The target was a DUF1311 domain-containing protein from Thiothrix.

Target sequence: MKKYFLLATSIFAFSGYAIAGTGLPCGEMAKSDSFQTDGEFSQCLTQTDQELNGSFQALKKKMKDRNVEADLKNMQLGWIKMRDAQCTVEAMTANLANGMENRAKTCKIRMTSERTAELDAIADM

Starting nanobody (VHH), numbered sequentially along the chain: QVQLQESGGGLVQAGGSLRLSCAASGSISNIYYMGWYRQAPGKLRELVAAIDSGGSIEYADSVKGRFTISRDNAKNTVYLQMNSLKAEDTAVYYCNAAVQEDGTVDFYWGQGTQVTVSS

Folding the sequences together gives this model.
Amino acid sequence: MKKYFLLATSIFAFSGYAIAGTGLPCGEMAKSDSFQTDGEFSQCLTQTDQELNGSFQALKKKMKDRNVEADLKNMQLGWIKMRDAQCTVEAMTANLANGMENRAKTCKIRMTSERTAELDAIADM
Amino acid sequence: QVQLQESGGGLVQAGGSLRLSCAASGSISNIYYMGWYRQAPGKLRELVAAIDSGGSIEYADSVKGRFTISRDNAKNTVYLQMNSLKAEDTAVYYCNAAVQEDGTVDFYWGQGTQVTVSS
């Protein structure tokens, strides 16, 4: 009886609290401002950038015969420029050094995740 | 790319003074802020002082009145004058900068300089 309690408590505590960063999508972590470590920021910046690039390449491939290659390029470059400018503005809402870097990263992760969904929606039309 | 070069760390007796310098070099459009963090063994890195492009300054409460941050805009260099040093000021001091690059903000860190305050 005590053996079951210890095993259940150990398994329950470890699996029941699922490592927050590993169990929550990067976009949702950014929306809820849930990042706790530099490693979580780094992982999500890389992951959302890779996902965006994948979705953009898929959209480019789908549209290759539609004579819109220049428009696709302009659309994505314009969006990158807007994202970076907006995330600078959001970073500047923080006090000087404290929170500014994390606010910039959170903004980039959030907007990149949202853009990926937009590109996927376009590809599904 | 931006590089940050710290200097001025060392060993000093309690009550003494040190002056840290950090020079930014590379392709720099604008520097939003430059500043100093420190990390003692077994502790989290903490803000010490920062100065923005408009001259606004932030200090940690633990250093107010003892430390003074200043900047030379022509040299892209920040200084930390550390007076009345205490044993608890012993740490690695890191330079940090928020730099505008091509319409985005990027954040850079120096390698750190050791400050050791002996009693």

All structures and changes in binding reported here were computed, not measured.

## Round 1: E58I

The E58I variant was predicted to bind the target about as tightly as the starting nanobody. In CDR2, the binder's Glu58 had formed a hydrogen bond with target Asn98. Isoleucine, whose side chain cannot hydrogen-bond, lay against target Leu96 instead. A polar contact thus appeared to have been traded for a nonpolar one of similar worth, and the starting sequence remained the working design.

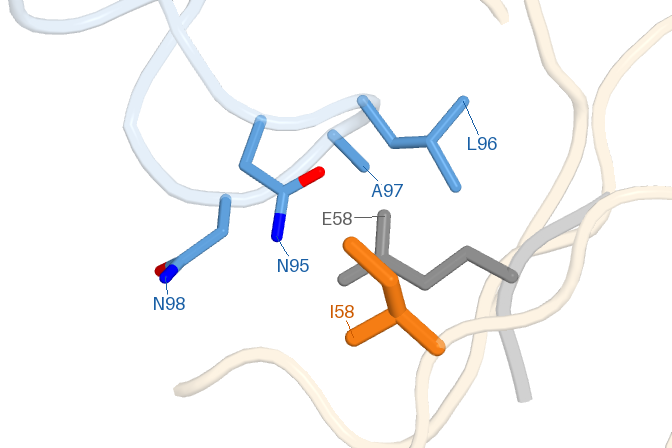
The E58I swap, with the old side chain in gray, the new one in orange, and target Asn95, Leu96, Ala97 and Asn98 in blue. Dashes in these pictures mark polar contacts in a single prediction; the description keeps to bonds found in a majority of the models.

## Round 2: F107W

F107W was evaluated for its effect on binding, and the prediction was unfavorable. The binder's Phe107, in CDR3, had rested against target Met100, Glu101 and Ala104. With tryptophan there, the nanobody could not be placed reliably on the target, so no new contacts could be assigned. The larger indole ring may have been a poor fit for a surface that accommodated a phenyl ring. The swap was dropped.

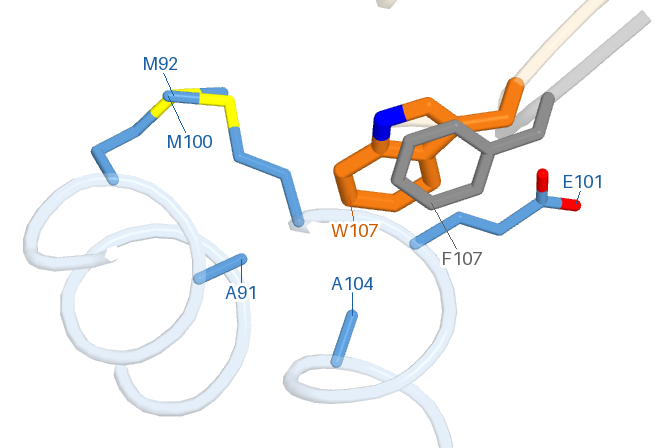
The F107W swap beside target Ala91, Met92, Met100, Glu101 and Ala104.

## Round 3: F107A

Under F107A, predicted affinity for the target went down. Alanine removed the CDR3 ring that had covered target Met100, Glu101 and Ala104, and the binding geometry again became uncertain. Since both a larger and a much smaller side chain had fared worse, this site appeared to suit the size and shape of phenylalanine, which was retained.

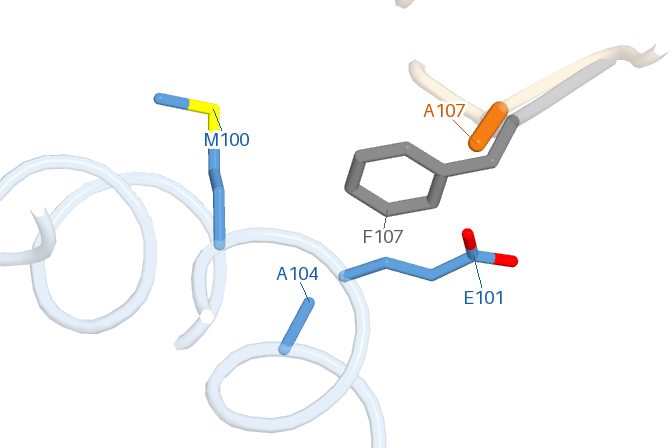
The F107A variant laid onto the earlier design's pose, with target Met100, Glu101 and Ala104.

## Round 4: T104I

T104I greatly improved the computed affinity for the target. The binder's Thr104, in CDR3, had packed against target Asp84, and isoleucine kept that partner, while the neighboring binder residue Val105 gained a contact with target Met92.

Threonine and isoleucine both branch at the beta carbon, but isoleucine carries an ethyl group in place of the hydroxyl. The added nonpolar bulk may have seated the loop more snugly on the target helix, where even an aspartate offers carbon atoms to pack against. This variant became the working design.

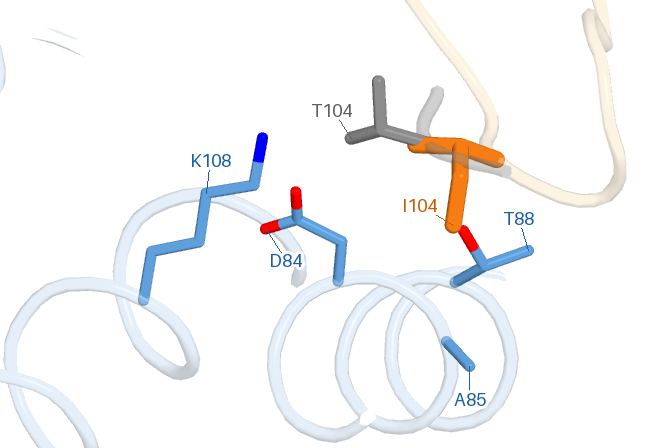
The T104I swap beside target Asp84, Ala85, Thr88 and Lys108.

## Round 5: Y33M+E58D

Y33M+E58D seemed to hurt modelled binding severely. In the working design, Tyr33 of CDR1 lay across target Leu96, Ala97 and Met100, while Glu58 of CDR2 now touched target Leu96 and hydrogen-bonded to the backbone of target Ala97. The double variant gave no dependable bound arrangement.

Methionine lacks the broad, flat face of tyrosine, and aspartate has a shorter reach than glutamate. Either could have loosened the hold on this target loop, but their effects could not be separated. Neither swap was kept.

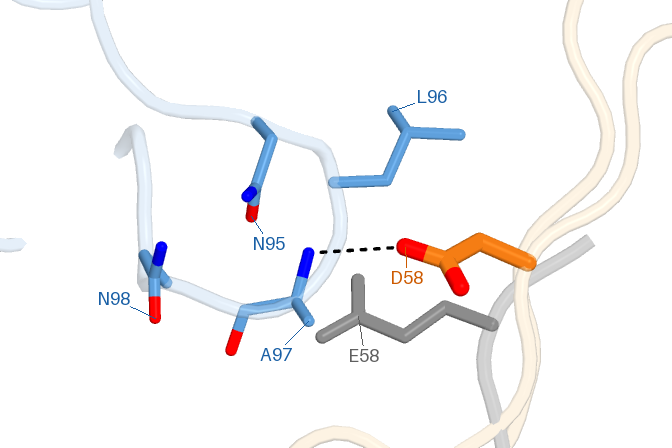
The E58D swap beside target Asn95, Leu96, Ala97 and Asn98.

## Round 6: V105H

The V105H variant was predicted to bind far less tightly than the working design. Val105 of CDR3 had made a backbone hydrogen bond to target Thr88 and nestled against target Thr88 and Met92. With histidine, the position of the nanobody was too uncertain for contacts to be read. A bulkier, more polar ring plausibly disturbed the close approach that the backbone bond required. The swap was discarded.

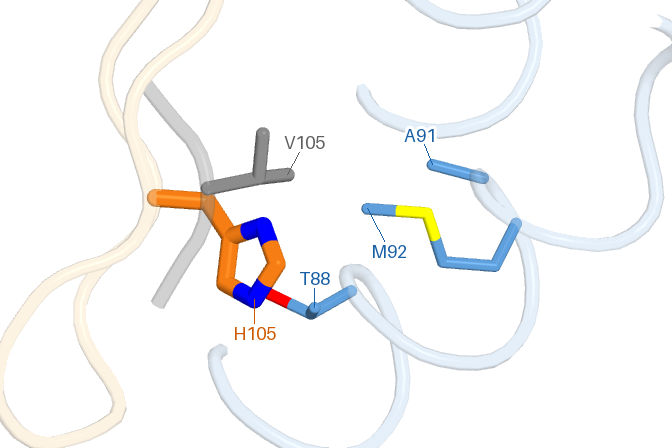
The V105H variant laid onto the earlier design's pose, with target Thr88, Ala91 and Met92.

## Round 7: A98K+I104P

When A98K+I104P was evaluated, its predicted effect on binding was strongly unfavorable. Within CDR3, Ala98 had made no persistent contact with the target, whereas Ile104 had leaned on target Asp84. No trustworthy model of the complex emerged for the variant.

Proline restricts the backbone and removes its amide hydrogen, and lysine puts a long, charged chain where there had been only a methyl group. Either might have distorted the loop, so the loss could not be assigned to one of them. The working design was unchanged.

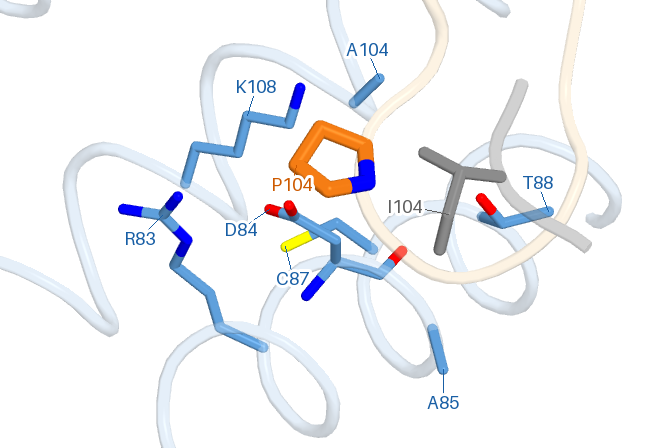
The I104P swap laid onto the earlier design's pose, with target residues including Asp84, Ala85, Thr88 and Lys108.

## Round 8: I104S

Under I104S, computed affinity fell sharply. Where the binder's Ile104 had packed against target Asp84, serine only grazed target Asp84 and Thr88. Farther away, the binder's Tyr33 and Ala50 both lost contact with target Leu96.

Isoleucine had now outperformed both threonine and serine at this CDR3 position. This suggested that nonpolar bulk here helped to seat the wider interface, and Ile104 was retained.

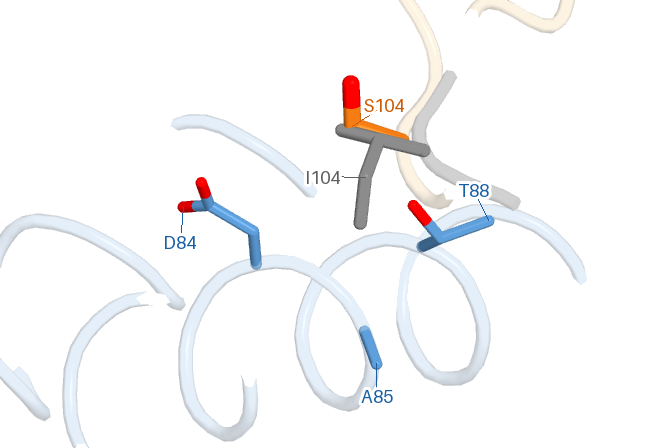
The I104S swap beside target Asp84, Ala85 and Thr88.

## Round 9: Q100F+V105I

Q100F+V105I improved predicted affinity for the target. Gln100 of CDR3 had lacked a stable target partner, whereas phenylalanine settled against target Met92. At binder position 105, isoleucine preserved valine's backbone hydrogen bond and packing with target Thr88, but not its contact with Met92. Elsewhere, framework Arg45 gained a salt bridge with target Asp38, and the binder's Tyr33 lost contact with target Leu96.

Aromatic rings pair well with methionine, and isoleucine keeps the branched, nonpolar character of valine. Both features may have mattered, as may the salt bridge, but neither swap was tested alone. The pair was carried into the working design.

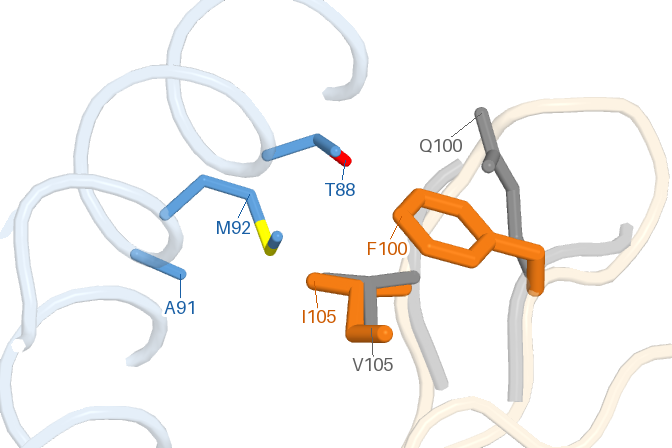
The Q100F+V105I swaps beside target Thr88, Ala91 and Met92.

## Round 10: D52S

D52S seemed to help binding in the prediction. Asp52 of CDR2 had pressed against target Leu96, which the smaller serine merely brushed. Reduced contact did not in itself explain the gain. One possibility was that serine avoided the cost of shielding a charged carboxylate from water beside a nonpolar leucine. The swap joined the working design.

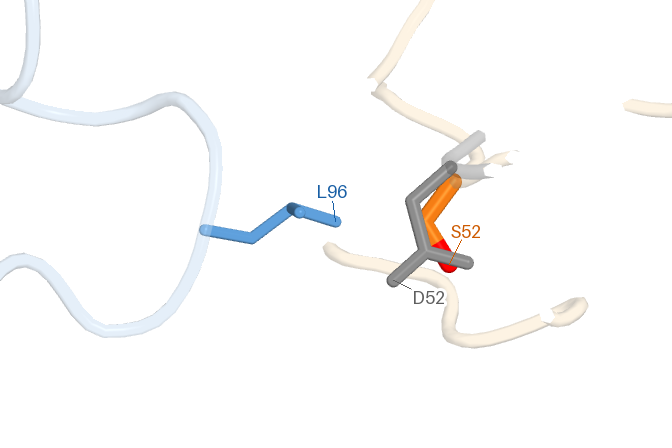
The D52S swap beside target Leu96.

## Round 11: S56D

The S56D variant was expected to bind about as tightly as the working design. Serine and aspartate at this CDR2 position both made only glancing contact with target Leu96, so the added charge could probably remain in water. A contact appeared between the binder's Ile104 and target Lys2 without evident benefit. The swap was not adopted.

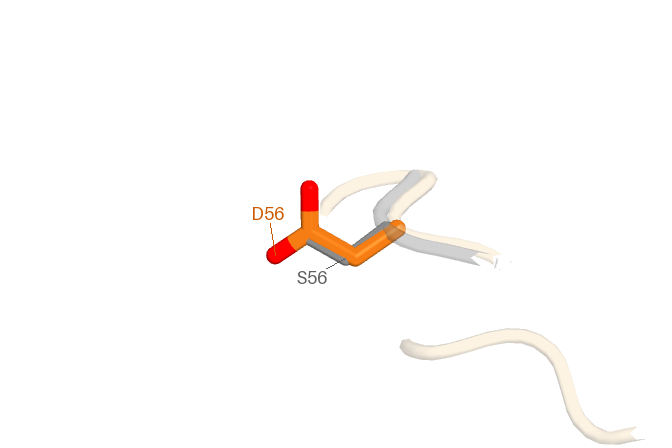
The S56D swap, with no target residue near enough to be drawn.

## Round 12: I28V

I28V was assessed for its effect on binding, and the prediction was neutral. Neither isoleucine nor valine at this CDR1 position engaged the target consistently, so shortening the side chain presumably left the interface undisturbed. The working design kept Ile28.

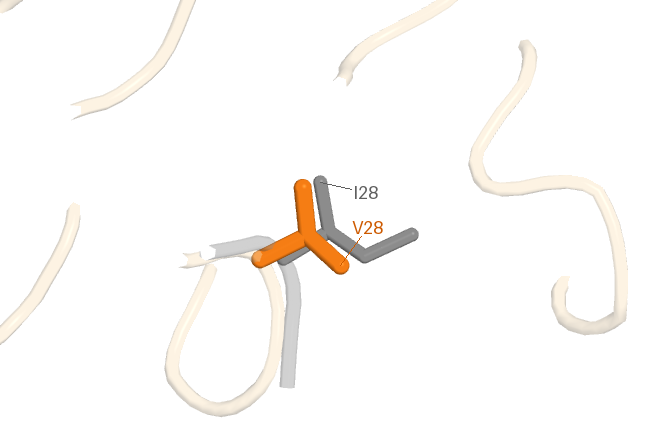
The I28V swap, with no target residue within drawing distance.

## Round 13: V99A

Under V99A, modelled affinity held steady. Although it lay in CDR3, Val99 had no lasting contact with the target, and alanine formed none. The extra methyl groups of valine were apparently not needed to support the loop. The swap was not carried forward.

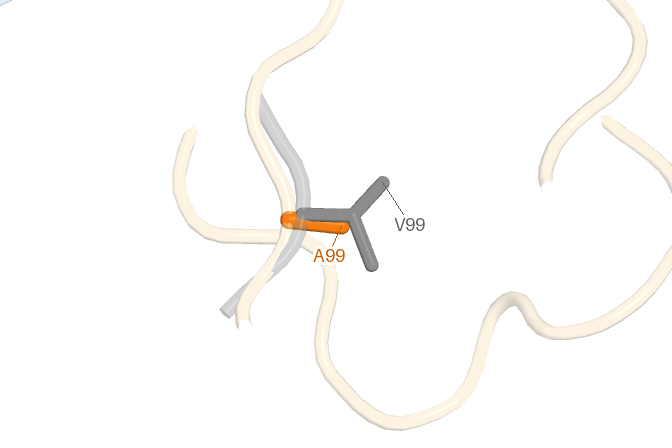
The V99A swap, with no target residue close enough to appear.

## Round 14: I57K

I57K left predicted affinity essentially as it was. Ile57 of CDR2 had only skimmed target Leu96, and lysine did the same, while the adjacent binder residue Glu58 picked up packing against target Asn98. Tolerance of such different side chains suggested a position at the rim of the interface. Ile57 stayed in the working design.

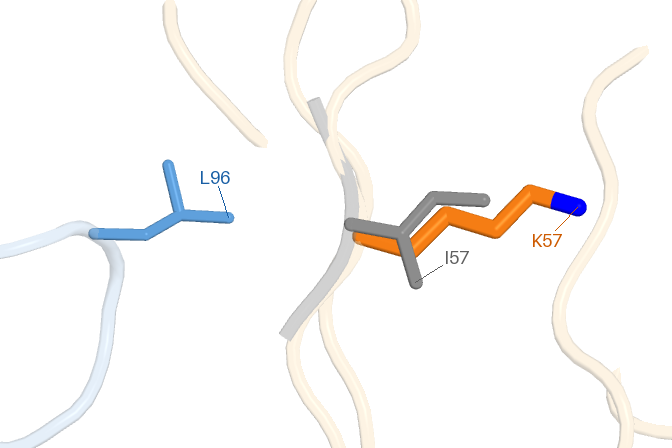
The I57K swap beside target Leu96.

## Round 15: E101L

E101L seemed neutral for computed binding. The binder's Glu101, in CDR3, had no regular partner on the target, and leucine found none either. Added nonpolar surface apparently offered little when it had nothing to rest against. The swap was set aside.

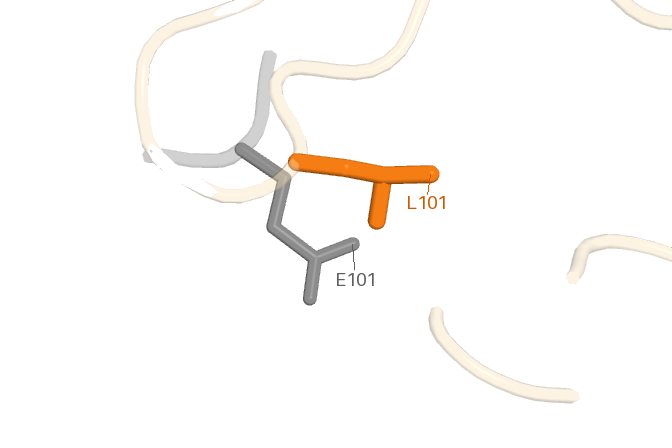
The E101L swap, with no target residue near enough to be shown.

## Final design and interface requirements

The best design overall was the one reached in round 10, carrying D52S+Q100F+T104I+V105I. It was predicted to bind far better than the starting nanobody, and its interface was modelled with confidence.

Final sequence: QVQLQESGGGLVQAGGSLRLSCAASGSISNIYYMGWYRQAPGKLRELVAAISSGGSIEYADSVKGRFTISRDNAKNTVYLQMNSLKAEDTAVYYCNAAVFEDGIIDFYWGQGTQVTVSS

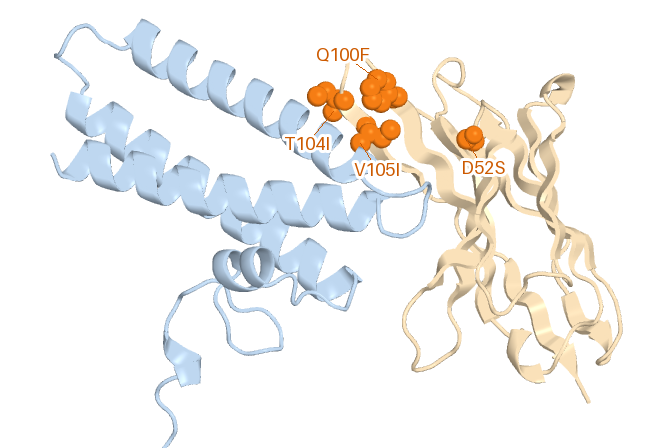
The whole final complex, with the target in pale blue, the binder in pale orange, and side chains that differ from the start as orange spheres.

The predictions favored a CDR3 that laid well-fitted nonpolar side chains against the target's helices. The clearest preference was for isoleucine at binder position 104, against target Asp84. Position 105 suited a branched aliphatic residue, valine or isoleucine, with a backbone hydrogen bond to target Thr88. The binder's Phe100, which reached target Met92 when introduced, was favored together with Ile105, although that contact was not evident in the final model. Position 107 favored phenylalanine, against target Met100 and Glu101.

Around the target loop from Leu96 to Asn98, the favored design combined packing with hydrogen bonds to the backbone. The binder's Tyr33, Ala50 and Glu58 met target Leu96, and its Tyr32 and Tyr33 extended aromatic cover to target Met92 and Met100. The binder's Tyr37 and Glu58 bonded to the loop backbone, although isoleucine was tolerated at 58 in the starting design. At binder position 52, small, uncharged serine was preferred to aspartate. The framework also contributed contacts that no swap tested: Leu44 with target Thr37, Arg45 with target Asp38, Leu47 with target Asn98, and Trp109 with target Glu101.

Swaps at binder positions 28, 56, 57, 99 and 101, which had little or no target contact, made no clear difference. The predictions argued against serine at 104, histidine at 105, tryptophan or alanine at 107, and the combinations Y33M+E58D and A98K+I104P.